The target is an SRPBCC domain-containing protein from Flavobacterium, and the sequence used here may be one domain of it.

Target sequence: MDISEKEPLIYDLALDAPIQKVWQAISDKDKMVQWYFPMMEDFKPQVGFVTQFDVVHPESGNHYQHKWTVTEALDQRKLSYEWNYPDYPGNGLLTFELEPNGDKTHLKLTFKALESFEPQKYPELSMANFNEGWTYFTNALADFVNKQ

Starting design, a 67-residue minibinder with three helices: MSPRMEEFVARAVRIIREAARQAGNLGMPGAVALYREAYQEAVEEFGEEDAEEIIREVNRRLDSRNN

Predicted complex (target, then binder):
């Protein structure tokens, strides 16, 4: 495990939406395509559900096939799935945790490496690159759910 | 896919390739942003269901081995 992969990435969001809307945004495929990955396949918040979808980098033409495996799904409270790329080393765990914040929602996103992505060999899979990605996506999620 | 959808896909592929080339060092978040921009335009013109088909086809056509 690379030293850069030792600590998880953690993001705390105060979302201006009720918990049911936030849950739908992270667990309903039709919502997820709007703020997350527009080319994603189906998604169900059910332990053991597996989905795969490809993202082709428009400059390199490299395929970054995403594979997600749901490991925990507690309605309106917690969603976790493993995150890996079949053609590349590594395995990560993405976790969304929701708590009431009055009539609004606090969301905690955690991403950690379970198996090294070998960032020395594959710099595009570094924790710094994942941090840039999650910063982008957490802002997109907030923008999506805060629109009323 | 209708002829209008085909025209949109072809144009989106060209625009995304050119934007990525001009960036010169595009990371994955930037690449996804280009896809999301095209998706949002497709939703406006064709609706959500057709836009999903469009964006998956744009993604498929950006594979260098398929072009």
């Amino acid at each position: 495990m690379d030293i850069s992969e030792k600590e998880p990435l953690i993001y705390d969001l105060a979302l201006d939406a009720p918990i049911q809307k936030v849950w739908q945004a992270i667990s309903d495929k039709d919502k997820m395509v709007q703020w997350y990955f527009p080319m994603m396949e189906d998604f169900k918040p059910q332990v053991g559900f597996v989905t795969q979808f490809d993202v082709v980098h428009p400059e390199s033409g490299n395929h970054y096939q995403h594979k997600w495996t749901v490991t925990e799904a507690l309605d309106q409270r917690k969603l976790s799935y493993e995150w890996n790329y079949p053609d590349y080393p590594g395995n990560g765990l993405l976790t969304f945790e929701l708590e009431p914040n009055g009539d609004k929602t606090h969301l905690k996103l955690t991403f950690k490496a379970l198996e090294s992505f070998e960032p020395q060999k594959y710099p595009e899979l570094s924790m710094a690159n994942f941090n840039e990605g999650w910063t982008y996506f957490t802002n997109a999620l907030a923008d999506f759910v805060n629109k009323q | 896919m209708s002829p209008r959808m085909e025209e949109f896909v072809a144009r989106a592929v060209r625009i995304i390739r050119e934007a990525a080339r001009q960036a010169g060092n595009l990371g994955m978040p930037g690449a996804v942003a280009l896809y999301r921009e095209a998706y949002q335009e497709a939703v406006e013109e064709f609706g959500e269901e057709d836009a999903e088909e469009i964006i998956r086809e744009v993604n498929r056509r950006l594979d260098s081995r398929n072009n």

The site on the target spans a helix and loop from K29 to E41, two strands from D54 to H66 with the P58–S60 loop between them, and a helical patch from E132 to F137. All structures and binding effects described here are computed, and none has been measured. Each trial edits the binder and is compared with the baseline, the best design up to that point.

Q: In trial 1, would P29->D + Y39->V + E48->L help or hurt the interaction with the target?

A: Hurt, and badly, the prediction says. In binder helix 2, P29 rests against target E132 and G133, and Y39 against target V33 and P38. Binder E48, in helix 3, only grazes target Q34. The variant finds no reliable pose, so its contacts are unknown. Aspartate may repel target E132 and valine may leave a gap, but the edits cannot be separated.

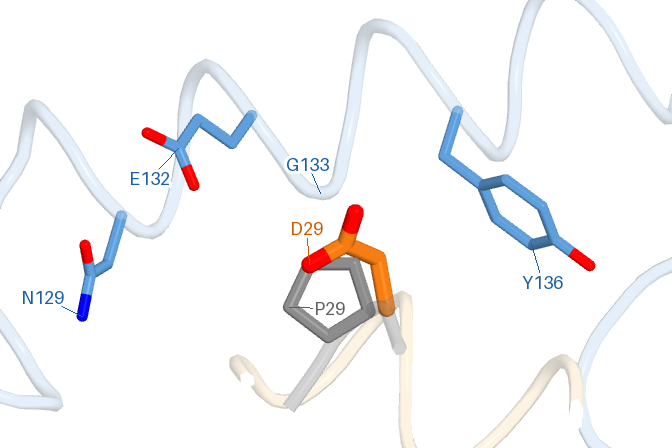
P29->D near target E132, G133 and Y136, with the old side chain gray, the new one orange and target residues blue. Throughout, dashed lines are the polar contacts of just the one model drawn; the text counts only contacts that most of the models share.

Q: In trial 2, how would A31->S + E48->D change the interaction?

A: It likely wouldn't change it. In binder helix 2, serine sits against target P58 as alanine did, while the shorter D48 gives up a marginal touch on target Q34. Binder M28 and R65 lose contacts with target H57 and H63, respectively, at little apparent cost. The baseline stays.

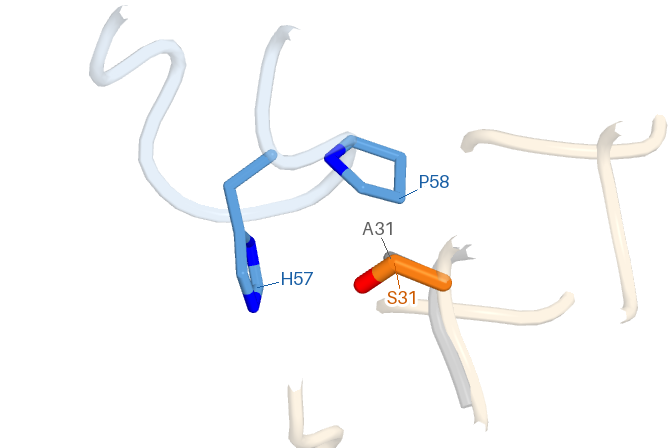
A31->S beside target H57 and P58.

Q: For trial 3, choose one label for R36->W + Y39->N: beneficial, detrimental, or neutral.

A: Strongly detrimental, as modelled. Binder R36, in helix 2, hydrogen-bonds to target Y136 and the backbone of target Q34 and W35. Tryptophan trades these bonds for one to the target Y36 backbone and spreads across target V33 to P38. Binder N39 keeps target P38 but loses V33. Crowding at 36 or lost packing at 39 could be responsible.

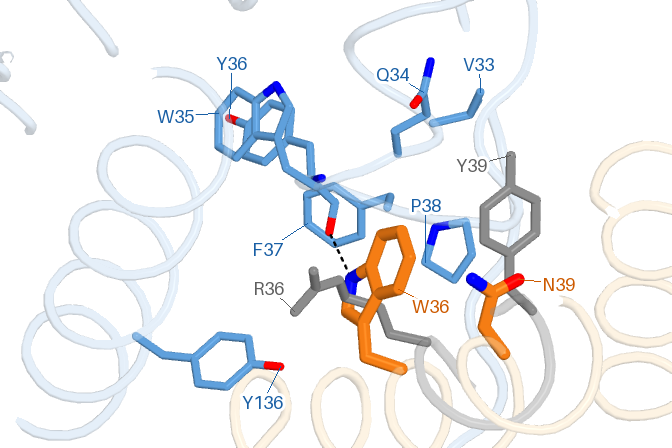
R36->W + Y39->N with target V33 through P38 and Y136.

Q: In trial 4, is the A20->R variant a poorer binder than the baseline?

A: Yes, it is predicted to be far poorer. Binder A20, in helix 1, lies against target P58 and E59. Arginine keeps both and adds a hydrogen bond to the P58 backbone, but binder M28 loses target V55 and binder L62 loses target P58. The long side chain probably disturbs a close fit around this loop.

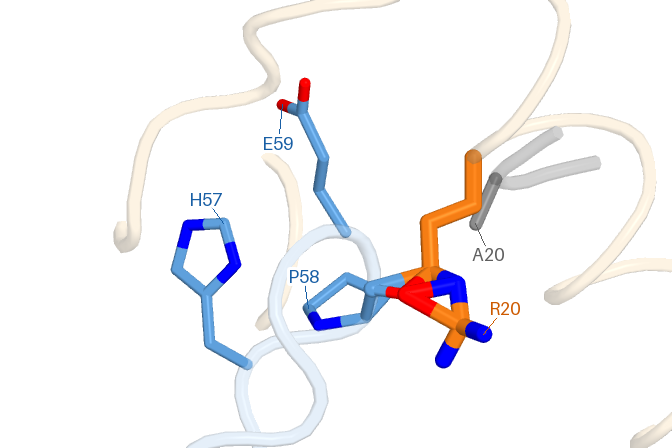
A20->R against target H57, P58 and E59.

Q: In trial 5, what happens to binding when the binder carries R17->Y?

A: Binding probably improves. Binder R17, in helix 1, only brushes target P58, whereas tyrosine packs against target E59. A flat ring may cover the glutamate's carbon chain better than a flexible arginine does. Binder L62 loses target V56, but the edit is carried into the new baseline.

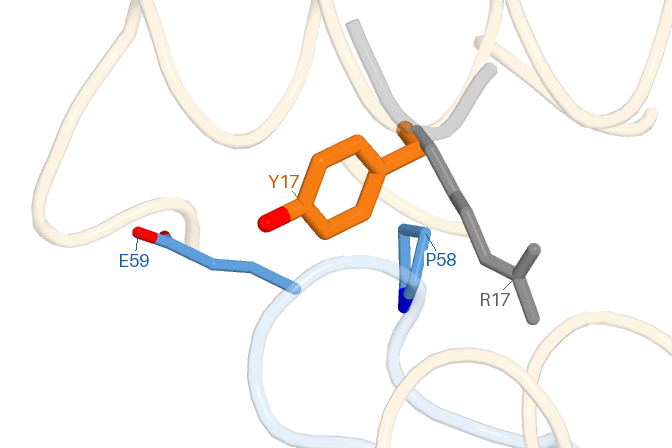
R17->Y beside target P58 and E59.

Q: In trial 6, is the Y35->F + R56->S variant a weaker or stronger partner for the target?

A: Weaker, the modelling suggests. In binder helix 2, phenylalanine still touches target M39 but lacks the hydroxyl through which Y35 bonds to the target V56 backbone. In helix 3, serine removes a like-charge pairing with target K29, but also R56's packing against target M39 and its bond to the M40 backbone. Either edit could account for the decline.

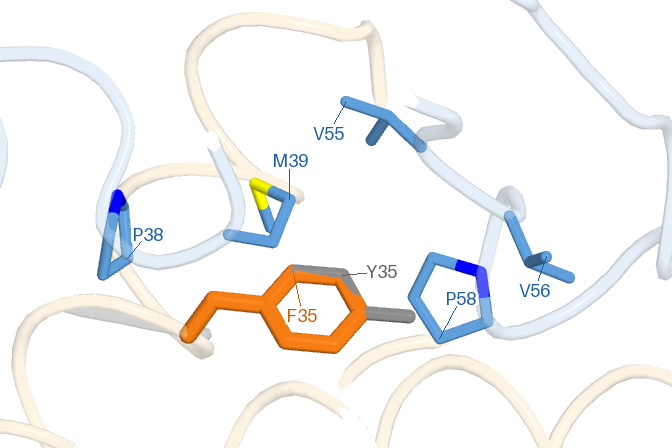
Y35->F among target P38, M39, V55, V56 and P58.

Q: In trial 7, would A31->L + Y39->W help or hurt?

A: They are expected to hurt a great deal. Binder L31 reaches beyond target P58 to V55 and H57, and binder W39 adds target Q34 to V33 and P38. Meanwhile binder I16 loses target P58, and binder Y17 and A20 lose target E59. The extra bulk in helix 2 may dislodge helix 1 from the target loop.

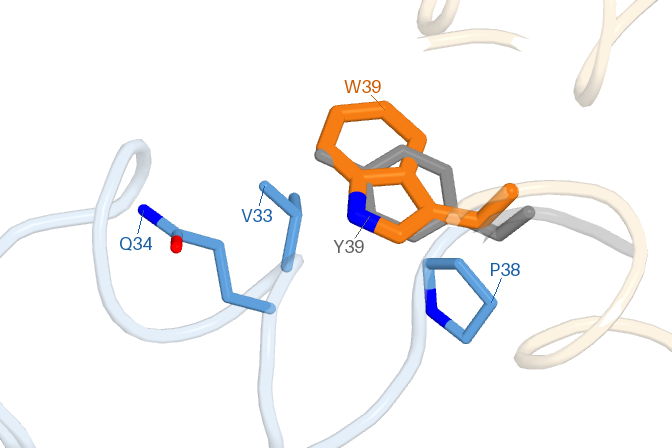
Y39->W against target V33, Q34 and P38.

Q: In trial 8, how would A20->V change the interaction?

A: It would weaken it sharply, by this prediction. Valine touches target P58 and E59 just as alanine does, but binder Y17 loses target E59, and binder R36 and R56 each lose a contact too. Since both valine and arginine fare badly here, space at binder position 20 appears very limited.

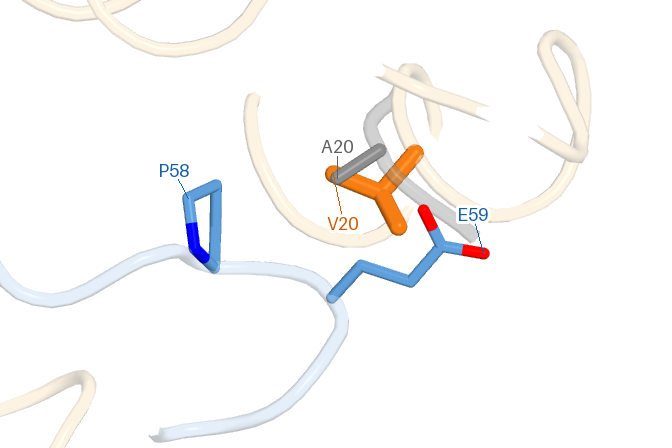
A20->V against target P58 and E59.

Q: For trial 9, is Y17->Q + A20->R + E48->D beneficial, detrimental, or neutral?

A: Highly detrimental, as computed. The edits replace binder Y17, which lies on target E59, enlarge binder A20 beside target P58, and shorten the peripheral binder E48. No dependable pose emerges. A20->R is the leading suspect because it was damaging alone, though losing the tyrosine may contribute.

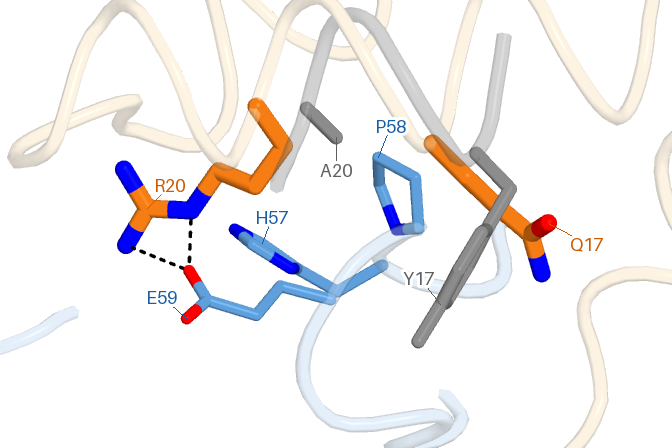
A20->R + Y17->Q near target H57, P58 and E59.

Q: In trial 10, is the P29->R + E52->H variant a poorer binder than the baseline?

A: No, it is predicted to be about equivalent. Binder R29 keeps target E132 and exchanges G133 for Y136. In binder helix 3, E52 has a salt bridge to target K29 but sits near the like-charged target D30. Histidine gives up both, packing against target K29, V33 and M39 and bonding to the backbone of P38 and M40. Gains and losses may cancel, and the baseline stays.

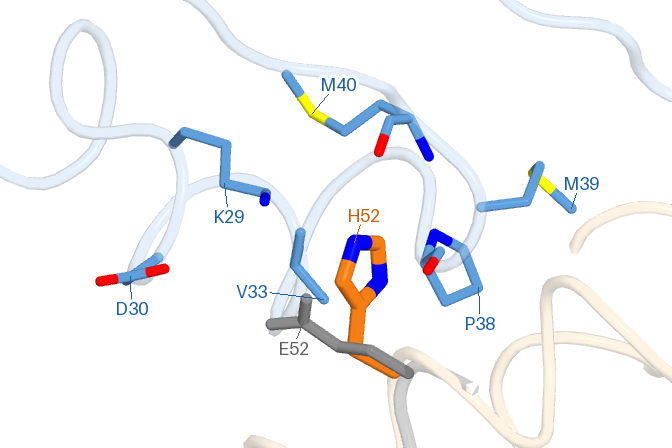
E52->H among target K29, D30, V33, P38, M39 and M40.

Q: In trial 11, what happens to binding with P29->S + I55->V + N59->Q?

A: Binding is expected to improve. Binder S29 touches target Y136 instead of E132 and G133. In helix 3, binder V55 keeps target P38 and releases M39. Binder Q59 preserves asparagine's hydrogen bonds to the backbone of target D54 and V56 and adds packing against target V55. Binder R21 and L26 also gain contacts with the target loop. The longer amide may fit the strand better, but credit is shared, and all three edits enter the baseline.

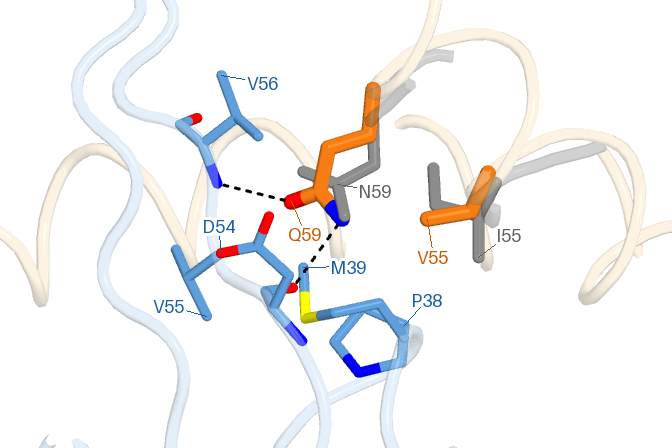
N59->Q + I55->V with target P38, M39, D54, V55 and V56.

Q: In trial 12, is the Q59->L + N66->Y variant a weaker or stronger partner?

A: Weaker, it appears from the model. Binder L59 touches target M39 and V56 but cannot bond to the strand's backbone as glutamine does. In the binder's tail, Y66 keeps asparagine's contacts with target E59, S60 and G61 and adds a bond to the P58 backbone. Binder Y17 and R21 both lose target E59. Losing the amide at 59 is a plausible cause, though it is not tested alone.

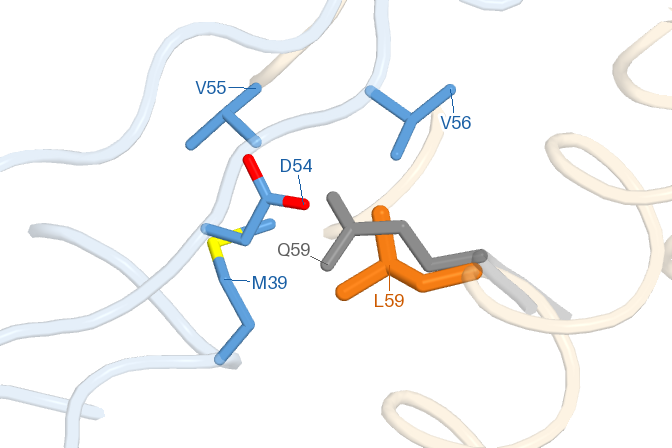
Q59->L near target M39, D54, V55 and V56.

Q: In trial 13, would I16->V + R36->T help or hurt?

A: Help, according to the prediction. In binder helix 1, valine keeps isoleucine's contact with target P58. Binder T36 gives up arginine's hydrogen bonds and only skims target Q34, Y36, P38 and Y136, while binder R65 gains a bond to target H63. The contacts do not readily explain the gain, though smaller side chains may let the helices settle more easily. Both edits join the baseline.

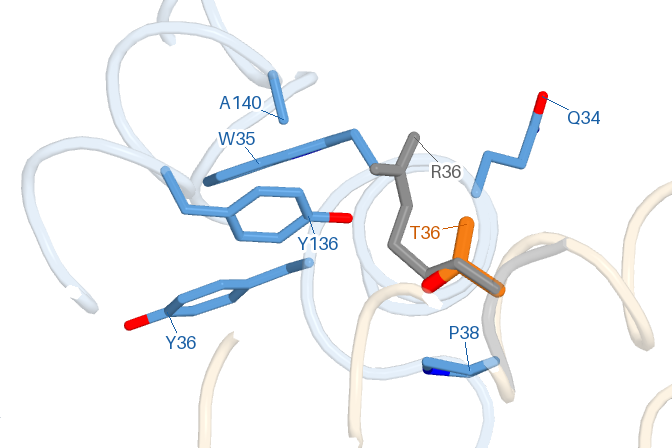
R36->T near target Q34, W35, Y36, P38 and Y136.

Q: In trial 14, how would L26->I + M28->I + L62->V change the interaction?

A: The predicted change is negligible. Binder I26, in the loop after helix 1, keeps its backbone bond to target H57. In helix 2, binder I28 retains target Y64 and trades V55 and H66 for Y85. In helix 3, binder V62 still meets target P58. Helix 1 loses contacts with target E59 while helix 2 gains others, which may balance out. The baseline stays.

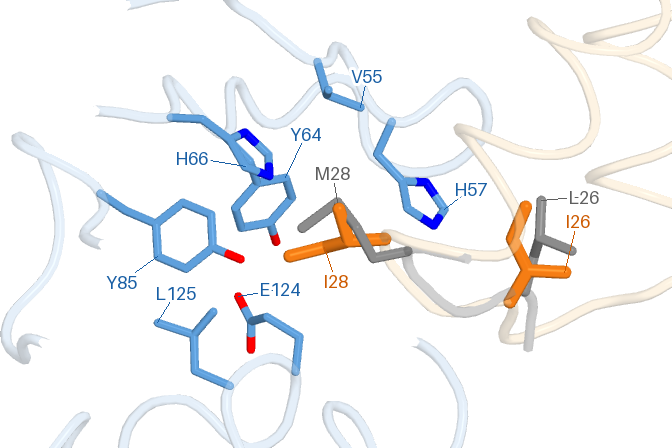
M28->I + L26->I with target V55, H57, Y64, H66 and Y85.

Q: For trial 15, which label fits L26->I: beneficial, detrimental, or neutral?

A: Neutral, as modelled. Isoleucine keeps the backbone bond to target H57 and the contact with target P58, and adds packing against H57, while binder A20 loses target E59. A main-chain bond need not depend on the side chain, which may explain the tolerance. The edit is not kept.

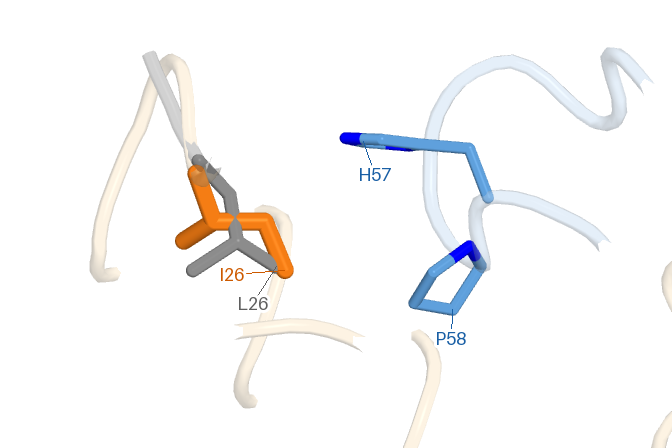
L26->I beside target H57 and P58.

Q: In trial 16, is the A20->L + L26->M + R56->N variant a poorer binder than the baseline?

A: Yes, much poorer by prediction. Binder L20 still meets target P58 and E59, but binder Y17 and R21 lose E59. Binder M26 keeps its bond to target H57 and loses P58. Binder N56 forfeits arginine's salt bridge with target E41 and its bond to the M40 backbone. The result fits crowding at position 20, although the other edits may share the blame.

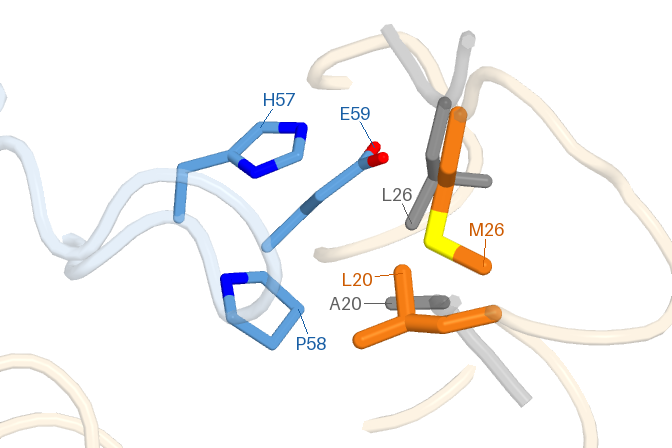
L26->M + A20->L near target H57, P58 and E59.

Q: In trial 17, what happens to binding when the binder carries Y35->L?

A: Binding probably deteriorates. Leucine still packs against target M39 but cannot bond to the target V56 backbone, and binder R56 loses its salt bridge with target E41. Phenylalanine lost the same backbone bond in trial 6, which suggests that tyrosine's hydroxyl matters here.

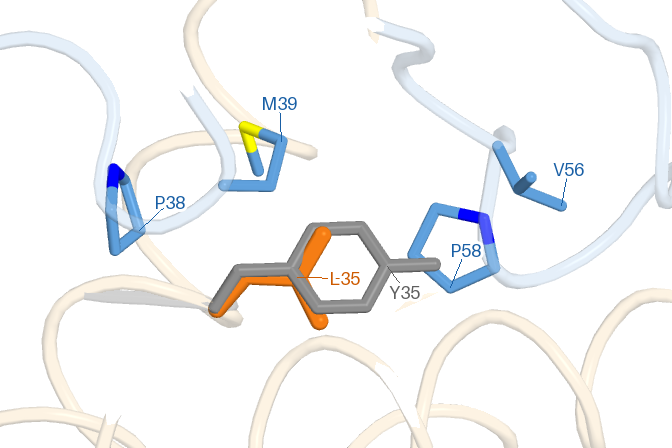
Y35->L among target P38, M39, V56 and P58.

Q: In trial 18, is the T36->W + D63->N + S64->L variant a weaker or stronger partner?

A: Much weaker, the calculation indicates. Binder W36 bonds to the target Q34 backbone. In the tail, binder N63 removes a like-charge pairing with target D54 and bonds to target G61 and H63. However, binder L64 loses serine's bonds to target G61, and binder R65 loses its salt bridge with target D54 and its bond to H63. Tryptophan at 36 again accompanies a large drop, but the rearranged tail could also explain it.

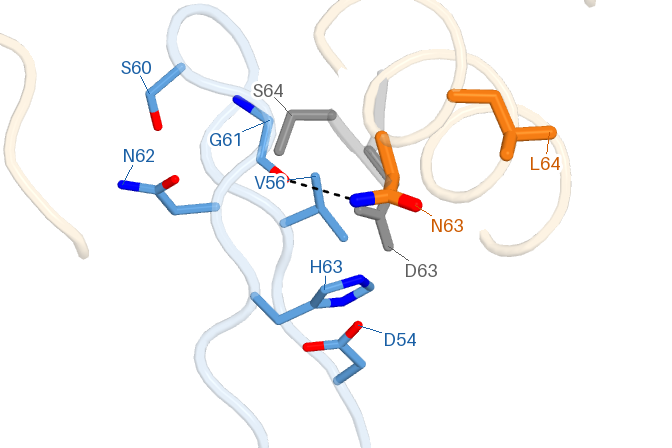
D63->N + S64->L near target D54, V56, S60, G61 and H63.

The best design overall is the baseline from trial 13, carrying I16->V + R17->Y + P29->S + R36->T + I55->V + N59->Q. It is predicted to bind far better than the starting design, and its interface is modelled with confidence.

Final design: MSPRMEEFVARAVRIVYEAARQAGNLGMSGAVALYTEAYQEAVEEFGEEDAEEIVREVQRRLDSRNN

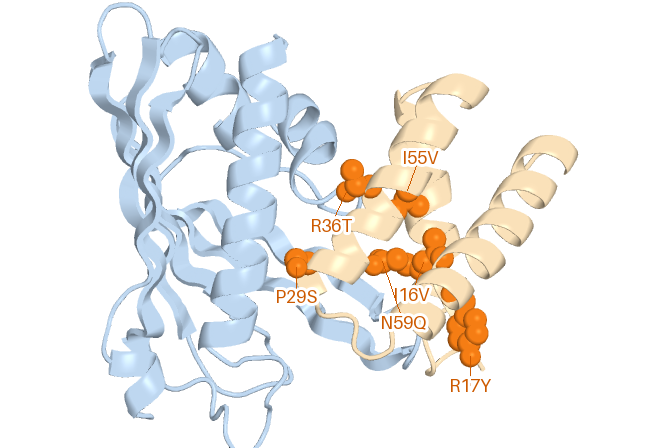
The final complex, with the target pale blue, the binder pale orange and side chains that differ from the start as orange spheres.

The predictions favor a close fit around target P58 and E59, with alanine at binder position 20, tyrosine at 17 and a small residue at 31. Along the target's D54–H57 strand, they favor hydrogen-bond partners: the binder's backbone at 26, tyrosine at 35 and, less certainly, glutamine at 59.

Nonpolar packing supports these contacts. Binder M28 meets target Y64, binder V32 meets target F37 and F137, and binder Y39 and V55 meet target P38. At the edges, binder R56 pairs with target E41, R65 with target D54, and S64 with the target G61 backbone, though their individual value is untested. Binder positions 26, 28 and 62 appear to accept similar hydrophobic side chains.

The clearest changes to avoid are enlarging binder position 20 and replacing the tyrosine at 35. Tryptophan at 36, replacements for Y39 and leucine at 59 also look unfavorable, but only in combination with other edits. Overall, the predictions favor compact side chains where the surfaces meet closely and polar groups that reach the target's backbone, and added bulk often fares worse even when it makes new contacts.